The target was CbiE, a subunit of precorrin-6y C5,15-methyltransferase (decarboxylating) from Streptomycetaceae, or possibly one domain of it.

Target sequence: MSGLRTLLGPRHAGHTMPADELGALSLPVGDDGVVIGDDAEGHPQMVGFHRSAPYDVLLIGGLWTAQVIALRAAGTGARVVVETGRAQAWTLLAQAAGAGLECITLHDVGRVPPQGATVGSPVVVVRDAGMRPPRGRVVSGPWQSVLTLLPYLSPVAPRLMRNSTLVGIQRVSPREAEQIGRILGLSSAESEALPTLADGVTLWCAGRERHWVMTSPTDAESGLLGTARRMD

Its site combined nonpolar helical surfaces, rich in leucine, alanine and glycine, with short strands and an acidic loop. The binder was a 75-residue minibinder.

Starting sequence: GYETVDLELTIVKKGKEYPIKVRVVYNTDNPQFSPFRFIFRAQREITKALKRQGVSDEDVRKMLNMIVHDLLKAV

A model of the two together, with the target as the first chain:
């Protein structure tokens, strides 16, 4: 509770929060989203989930990272809708978010209802649907973005990568790295780095942009979700 | 028991300052208490304060992304 003690200490003047200084990983560019980690220089990096156009994000990576993103998205005031075949893995996080308001809801694979997303109530759909997410029921639209989690490269990954505005890649095998490199046009150095990434490190790709981001948990996040890990 | 935290923030956007003073009440004896419940209550109070200053829903959310990140670090 040391962080809470800091907030409970002497009443001080507030912090100056320069919201316009956030780095944006997404294209088209937006500053309305979720801080997902820091770059190598320590600057916060943001994914612009909340936008007036469809936005599809693919993470080839671990559940832990998707859960950190979901928690932080709920913290910004968005509704987080989780499509999952493993609801038990999400229950504690959903209970922790929202202070009795249901900011994170859990739904079976293929059973996400329409959400009615608006600028005042944006939605992030997190698809934790395994290696072959079903088509058709979950689509991005105005103020509804979709984050799809693929644990590993699968036969559907090339299509998902081509159809996503933003692709994040965590540690994969050398064979997977070669395939991803061909599909996204990564440099040799970028492709060769993928098999050696530390847990919590993601290469975020949008068009020709490349951003290396470390997602480090806060103490509170570590207490709820544990430390960064590529594997469940 | 019931505790309060007074948060004083000055948010700067496009050169304009938005001073915010909010009070968050929580019960540390509640078995459902957690740092995240505090953060989400703080987020709600900050949102109300900004909206009372005429800030649009979209701009509130843009301002909140760093505030929430900083609050997450603080707890």

Initially, the binder's first strand paired with target residues between G14 and A19. Its first helix laid F36 and F40 against target L71 and its neighbors, while its second helix ran past target D31, D32 and V35. All structures and outcomes here came from computational prediction, and none was measured at the bench. Each mutant was built on the best design so far, the incumbent, and compared with it.

V12F+N65H was predicted to be harmful. Binder V12 had formed backbone hydrogen bonds with target M17 and A19, and N65, in the binder's second helix, had hydrogen-bonded to the backbone of target D31. The mutant could not be placed reliably, so there were no new contacts to read. Either ring may have fitted poorly.

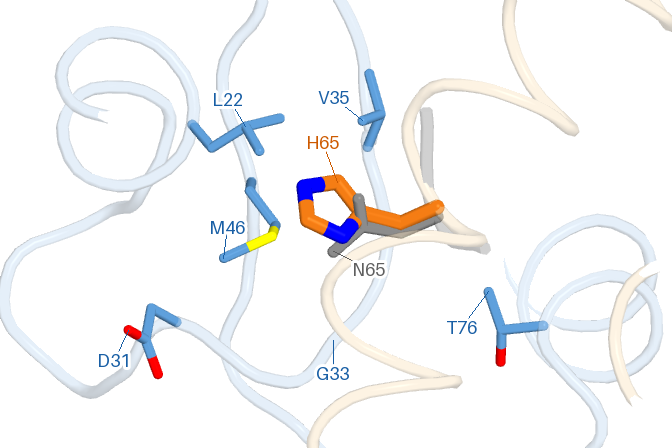
N65H near target D31, G33 and M46, with the old side chain gray, the new one orange and target residues blue. Each close-up shows one of several predicted models, with close polar atoms joined by dashes; only those that persist from model to model count as bonds in the text.

With V5L+V68S+V75S, the modelled interface deteriorated. The three binder valines had rested on target L8, on target G75, and on target L4 and L7, respectively. No dependable arrangement emerged for the mutant. Small polar serines plausibly covered these nonpolar surfaces badly, although their effect could not be separated from that of V5L.

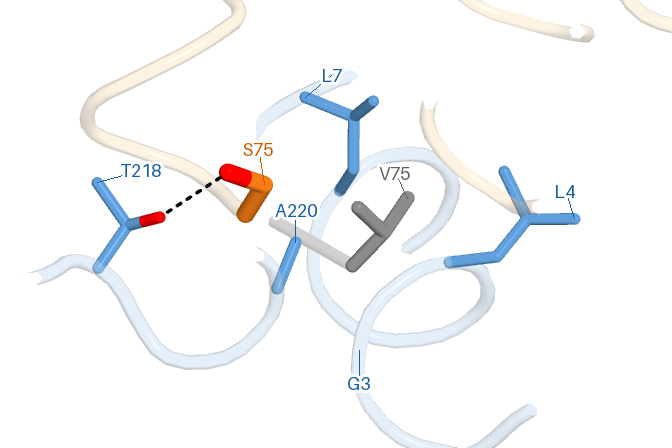
V75S beside target L4, L7 and A220.

F38D, in the first helix, was predicted to be harmful. The phenylalanine had leaned against target L4, and with aspartate the binder's position became uncertain. A likely reason was that a charged group had replaced a hydrophobic partner for the leucine. The starting design remained the incumbent.

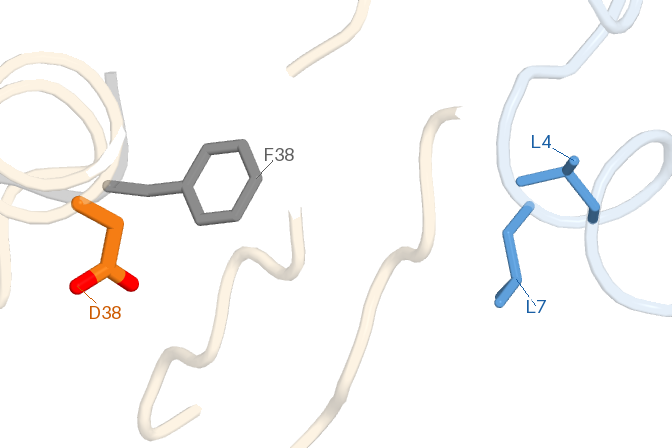
F38D with target L4 and L7.

I11A+D57M+N65P improved the modelled interface greatly and became the incumbent. In the binder's first strand, A11 gave up the isoleucine's contact with target M17. In its second helix, M57 reached target V119 as well as G120, and P65 traded the hydrogen bond to target D31 for packing against target D32, G33 and M46. Binder F40 moved from target L71 toward L101 and C103, and binder Q43 met target T76. Target D32 lost its salt bridge with binder R61, but also its unfavorable closeness to binder E58. Better nonpolar packing along the second helix may have driven the gain, though no mutation was tested alone.

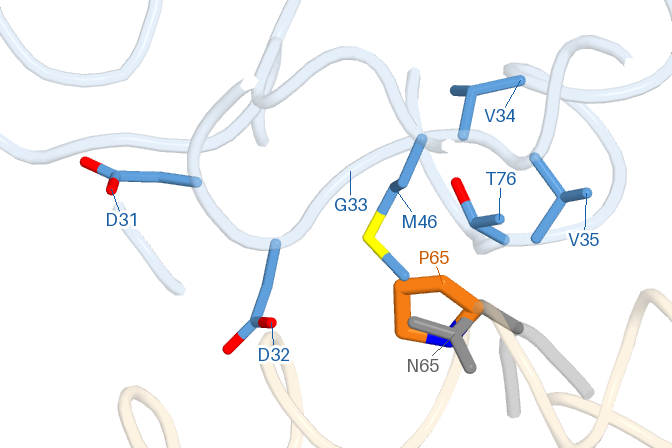
N65P among target D31, D32, G33 and M46.

The modelled interface deteriorated sharply with L7S. Neither leucine nor serine at this first-strand position touched the target consistently, yet the binder shifted. Binder V5 left target L8, binder E3 lost a salt bridge to target R5, and binder E8 lost a backbone hydrogen bond to target H15, while new contacts formed around target L22 and L25. The leucine may have supported the binder's own fold.

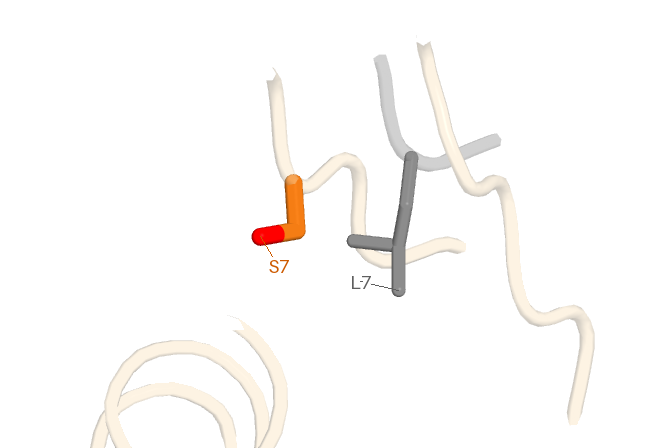
L7S, with the old binder superimposed on the new pose and no target residue near enough to draw.

E58K+L72Y, both in the second helix, was predicted to be harmful. Binder residue 58 only grazed target V119 with either charge. Binder L72 had brushed target R72, T218 and E221, whereas the tyrosine lay against target G75 and hydrogen-bonded to the backbone of target L71. Elsewhere, binder E3, Q43 and D70 parted from target R5, G77 and M17, respectively, which perhaps outweighed the local gain.

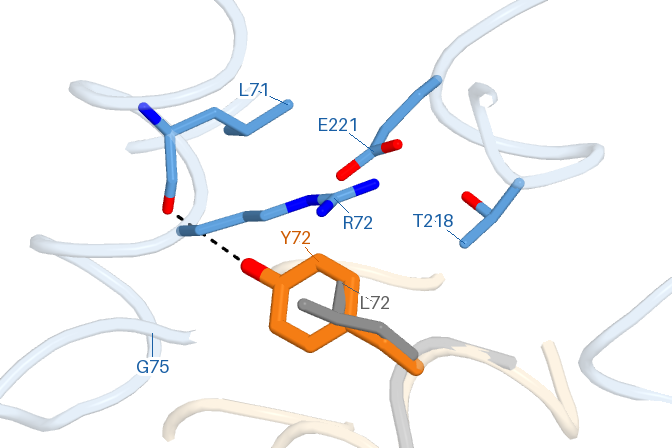
L72Y near target L71, R72 and G75.

L72A alone was predicted to be harmless but brought no advantage, and was not kept. Alanine retained only a glancing contact with target T218. The binder shifted, losing first-strand contacts while its S34 and R61 gained hydrogen bonds to the backbone of target A96 and V119. The leucine thus appeared dispensable in this incumbent.

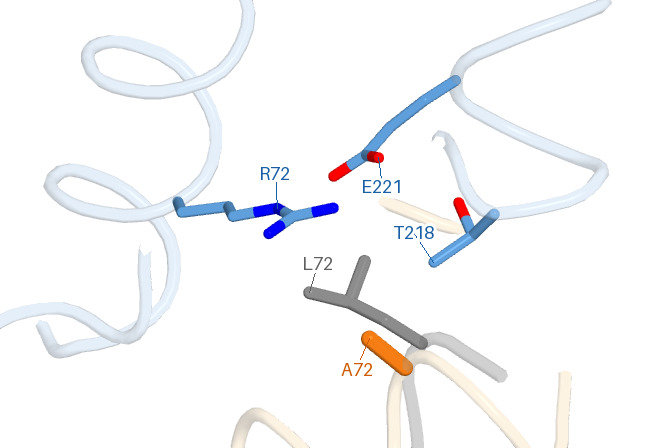
L72A with target R72, T218 and E221.

D6N left the modelled interface essentially unchanged, and the incumbent stood. The first-strand aspartate had only skimmed target R11 and H12, and asparagine made no lasting contact, suggesting that this charge contributed little.

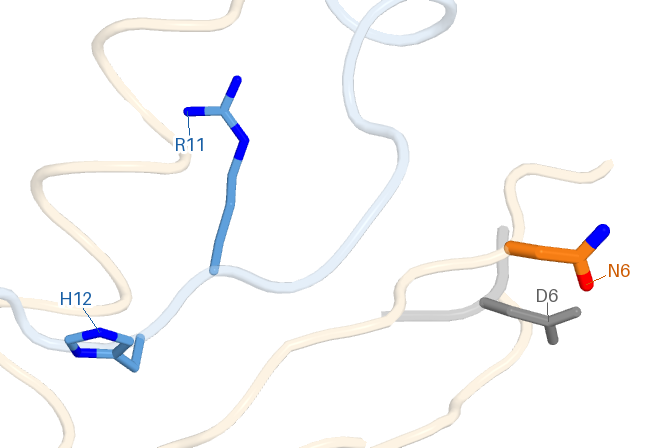
D6N beside target R11 and H12.

For M66E+L72M, the prediction was strongly harmful. M66, in the binder's second helix, had nestled against target L22 and M46, and glutamate kept only the latter. Binder M72 settled against target R72, but binder V68 lost target T76, and binder T10 lost its backbone hydrogen bond with target M17. A carboxylate on a nonpolar patch, in the same region as the target's acidic loop, was a plausible cause, although L72M may have shared the blame.

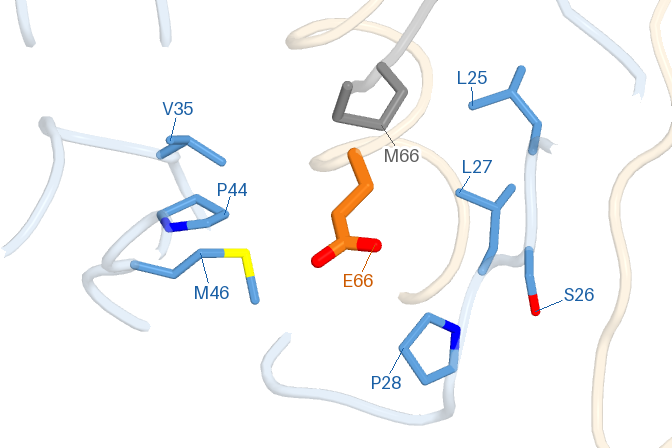
M66E facing target L27, V35, P44 and M46.

P35W, in the first helix, was predicted to be helpful and was carried forward. The proline had sat against target A220, which the tryptophan touched only lightly, so local contacts did not explain the gain. The binder repositioned, bringing its F33 onto target L92 and Q95 and its N27 onto target A99, at the expense of first-strand contacts with target R5, L8 and H15. The benefit may have come from this new seating.

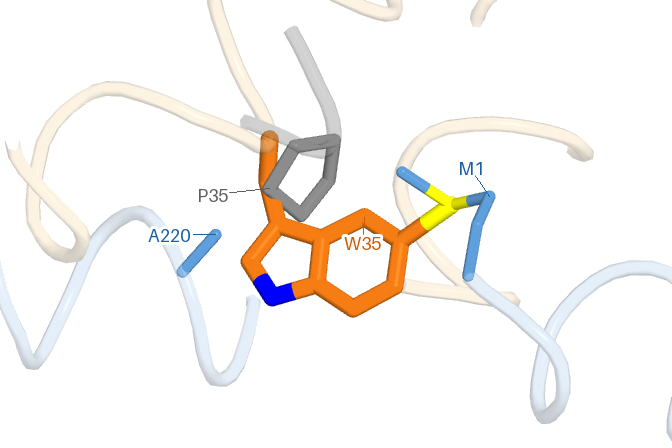
P35W with target M1 and A220.

The modelled interface deteriorated under R61K+V75L. R61, in the binder's second helix, had hydrogen-bonded to the backbone of target T76 while resting on target P122, and lysine kept only the packing. At the binder's C-terminus, leucine lost the valine's faint contacts with target D219 and A220. A new hydrogen bond from binder R41 to the backbone of target A99 did not compensate. Arginine's branched donor group probably suited the exposed backbone better, though the pair was not separated.

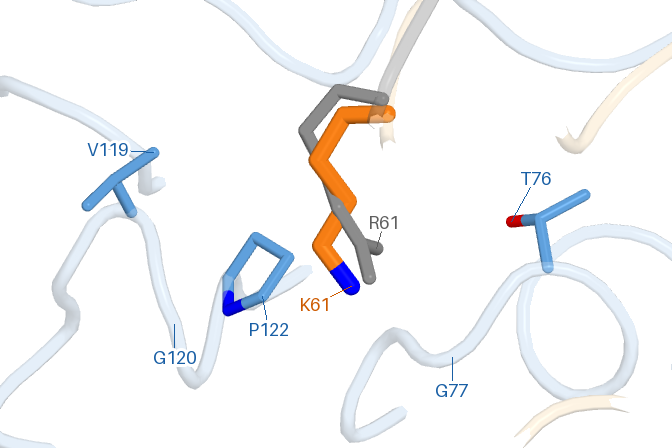
R61K near target T76, V119 and P122, with the old binder superimposed on the new pose.

Q43Y caused a large deterioration in the modelled interface. The first-helix glutamine had fitted against target G75, T76 and G77, and tyrosine no longer reached the first of these. The binder moved, pulling its F36 off target A220 and E221 and its N27 off target A99, despite gains such as a salt bridge between binder K13 and target D20. The ring was perhaps too bulky to sit so close to this glycine-rich backbone.

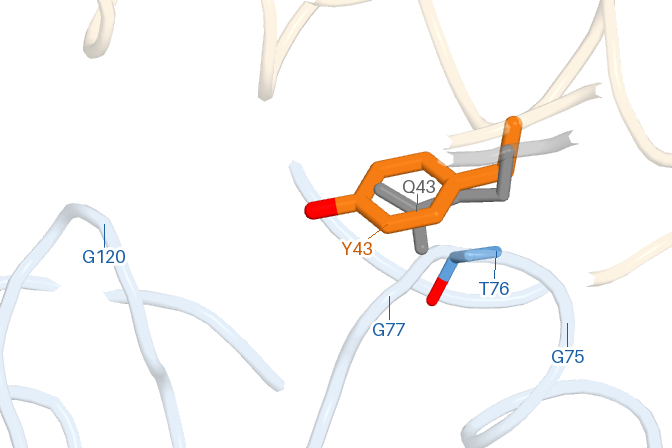
Q43Y against target G75, T76 and G77.

With K14R+R44E the modelled interface improved, giving a new incumbent. Binder K14, in a loop, had grazed target A19, and R44, in the binder's first helix, had hydrogen-bonded to the backbone of target L101. Neither replacement held a stable contact, so the effect seemed indirect and could not be assigned to either. As the binder resettled, its W35 took over target E221 and L224 from its F36, and its Q32 also reached target L224.

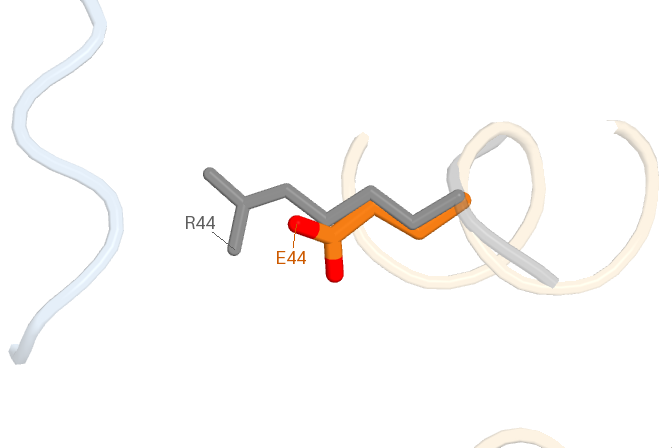
R44E, with the old binder overlaid on the new pose and no target residue within drawing distance.

Y26F+K73Q was predicted to be harmless, without a benefit that would displace the incumbent. Binder residue 26, in the second strand, had no regular target contact with or without its hydroxyl, and binder residue 73 just brushed target T218 in both forms. Both looked peripheral to the interface.

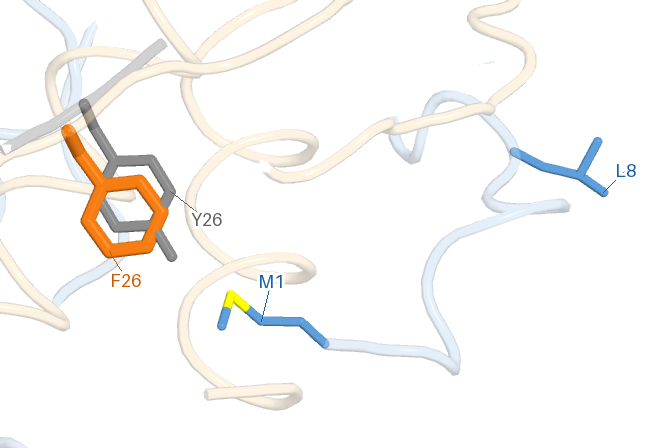
Y26F with target M1 and L8.

Q32L+M66R made no appreciable difference to the modelled interface and was not retained. Leucine in the binder's loop lay against target L224, as glutamine had. Arginine exchanged the methionine's packing on target P44 and M46 for light contacts with target M17, E21 and P44. Binder position 66 could therefore accept a charge, at least alongside Q32L. This suggested that any harm from the earlier glutamate reflected its negative charge or shorter reach.

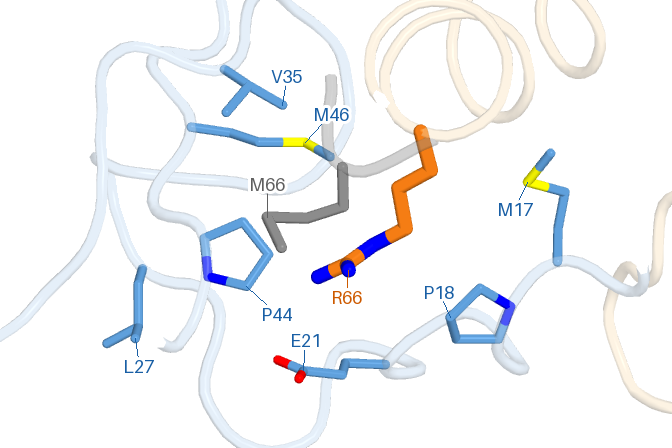
M66R among target M17, E21, P44 and M46.

The best design overall carried I11A+K14R+P35W+R44E+D57M+N65P. Its modelled interface was greatly improved over the start and was predicted with confidence.

Final sequence: GYETVDLELTAVKRGKEYPIKVRVVYNTDNPQFSWFRFIFRAQEEITKALKRQGVSMEDVRKMLPMIVHDLLKAV

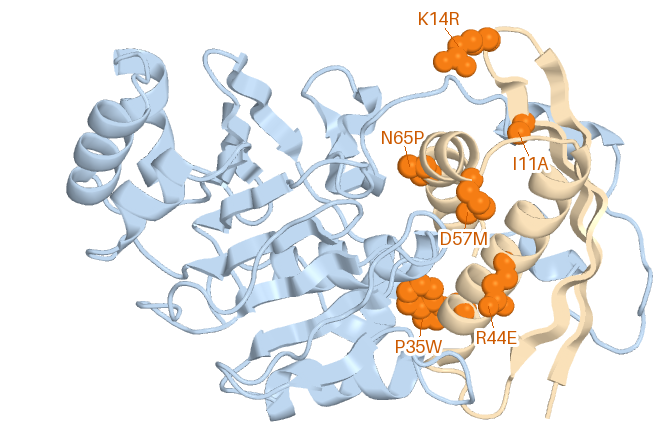
The whole final complex, with the target pale blue, the binder pale orange and side chains that differ from the start shown as orange spheres.

The predictions favored a binder that covered the target's nonpolar helical surface with aromatic side chains from its first helix. Binder F33 lay on target L92, Q95 and A96, binder W35 on target L71, A220 and L224, binder F36 and F40 on target L101 and C103, and binder F38 on target L4. Beside target T76 and G77, glutamine was preferred to tyrosine at binder position 43. In the second helix, the favored set was methionine at 57 against target V119, proline at 65 against target G33 and M46, and arginine at 61 donating hydrogen bonds to the backbone of target T76, V119 and G120. Binder M66 covered target P44 and M46, though arginine was tolerated there. These second-helix preferences all came from combined mutations.

The predictions argued against aspartate at binder position 38, a bulky ring at 43 and serine at 7, even though that residue had no consistent target contact. Less certainly, they disfavored glutamate at 66, lysine at 61 and serines at 68 and 75, while leaving room for conservative changes at 6, 26 and 73.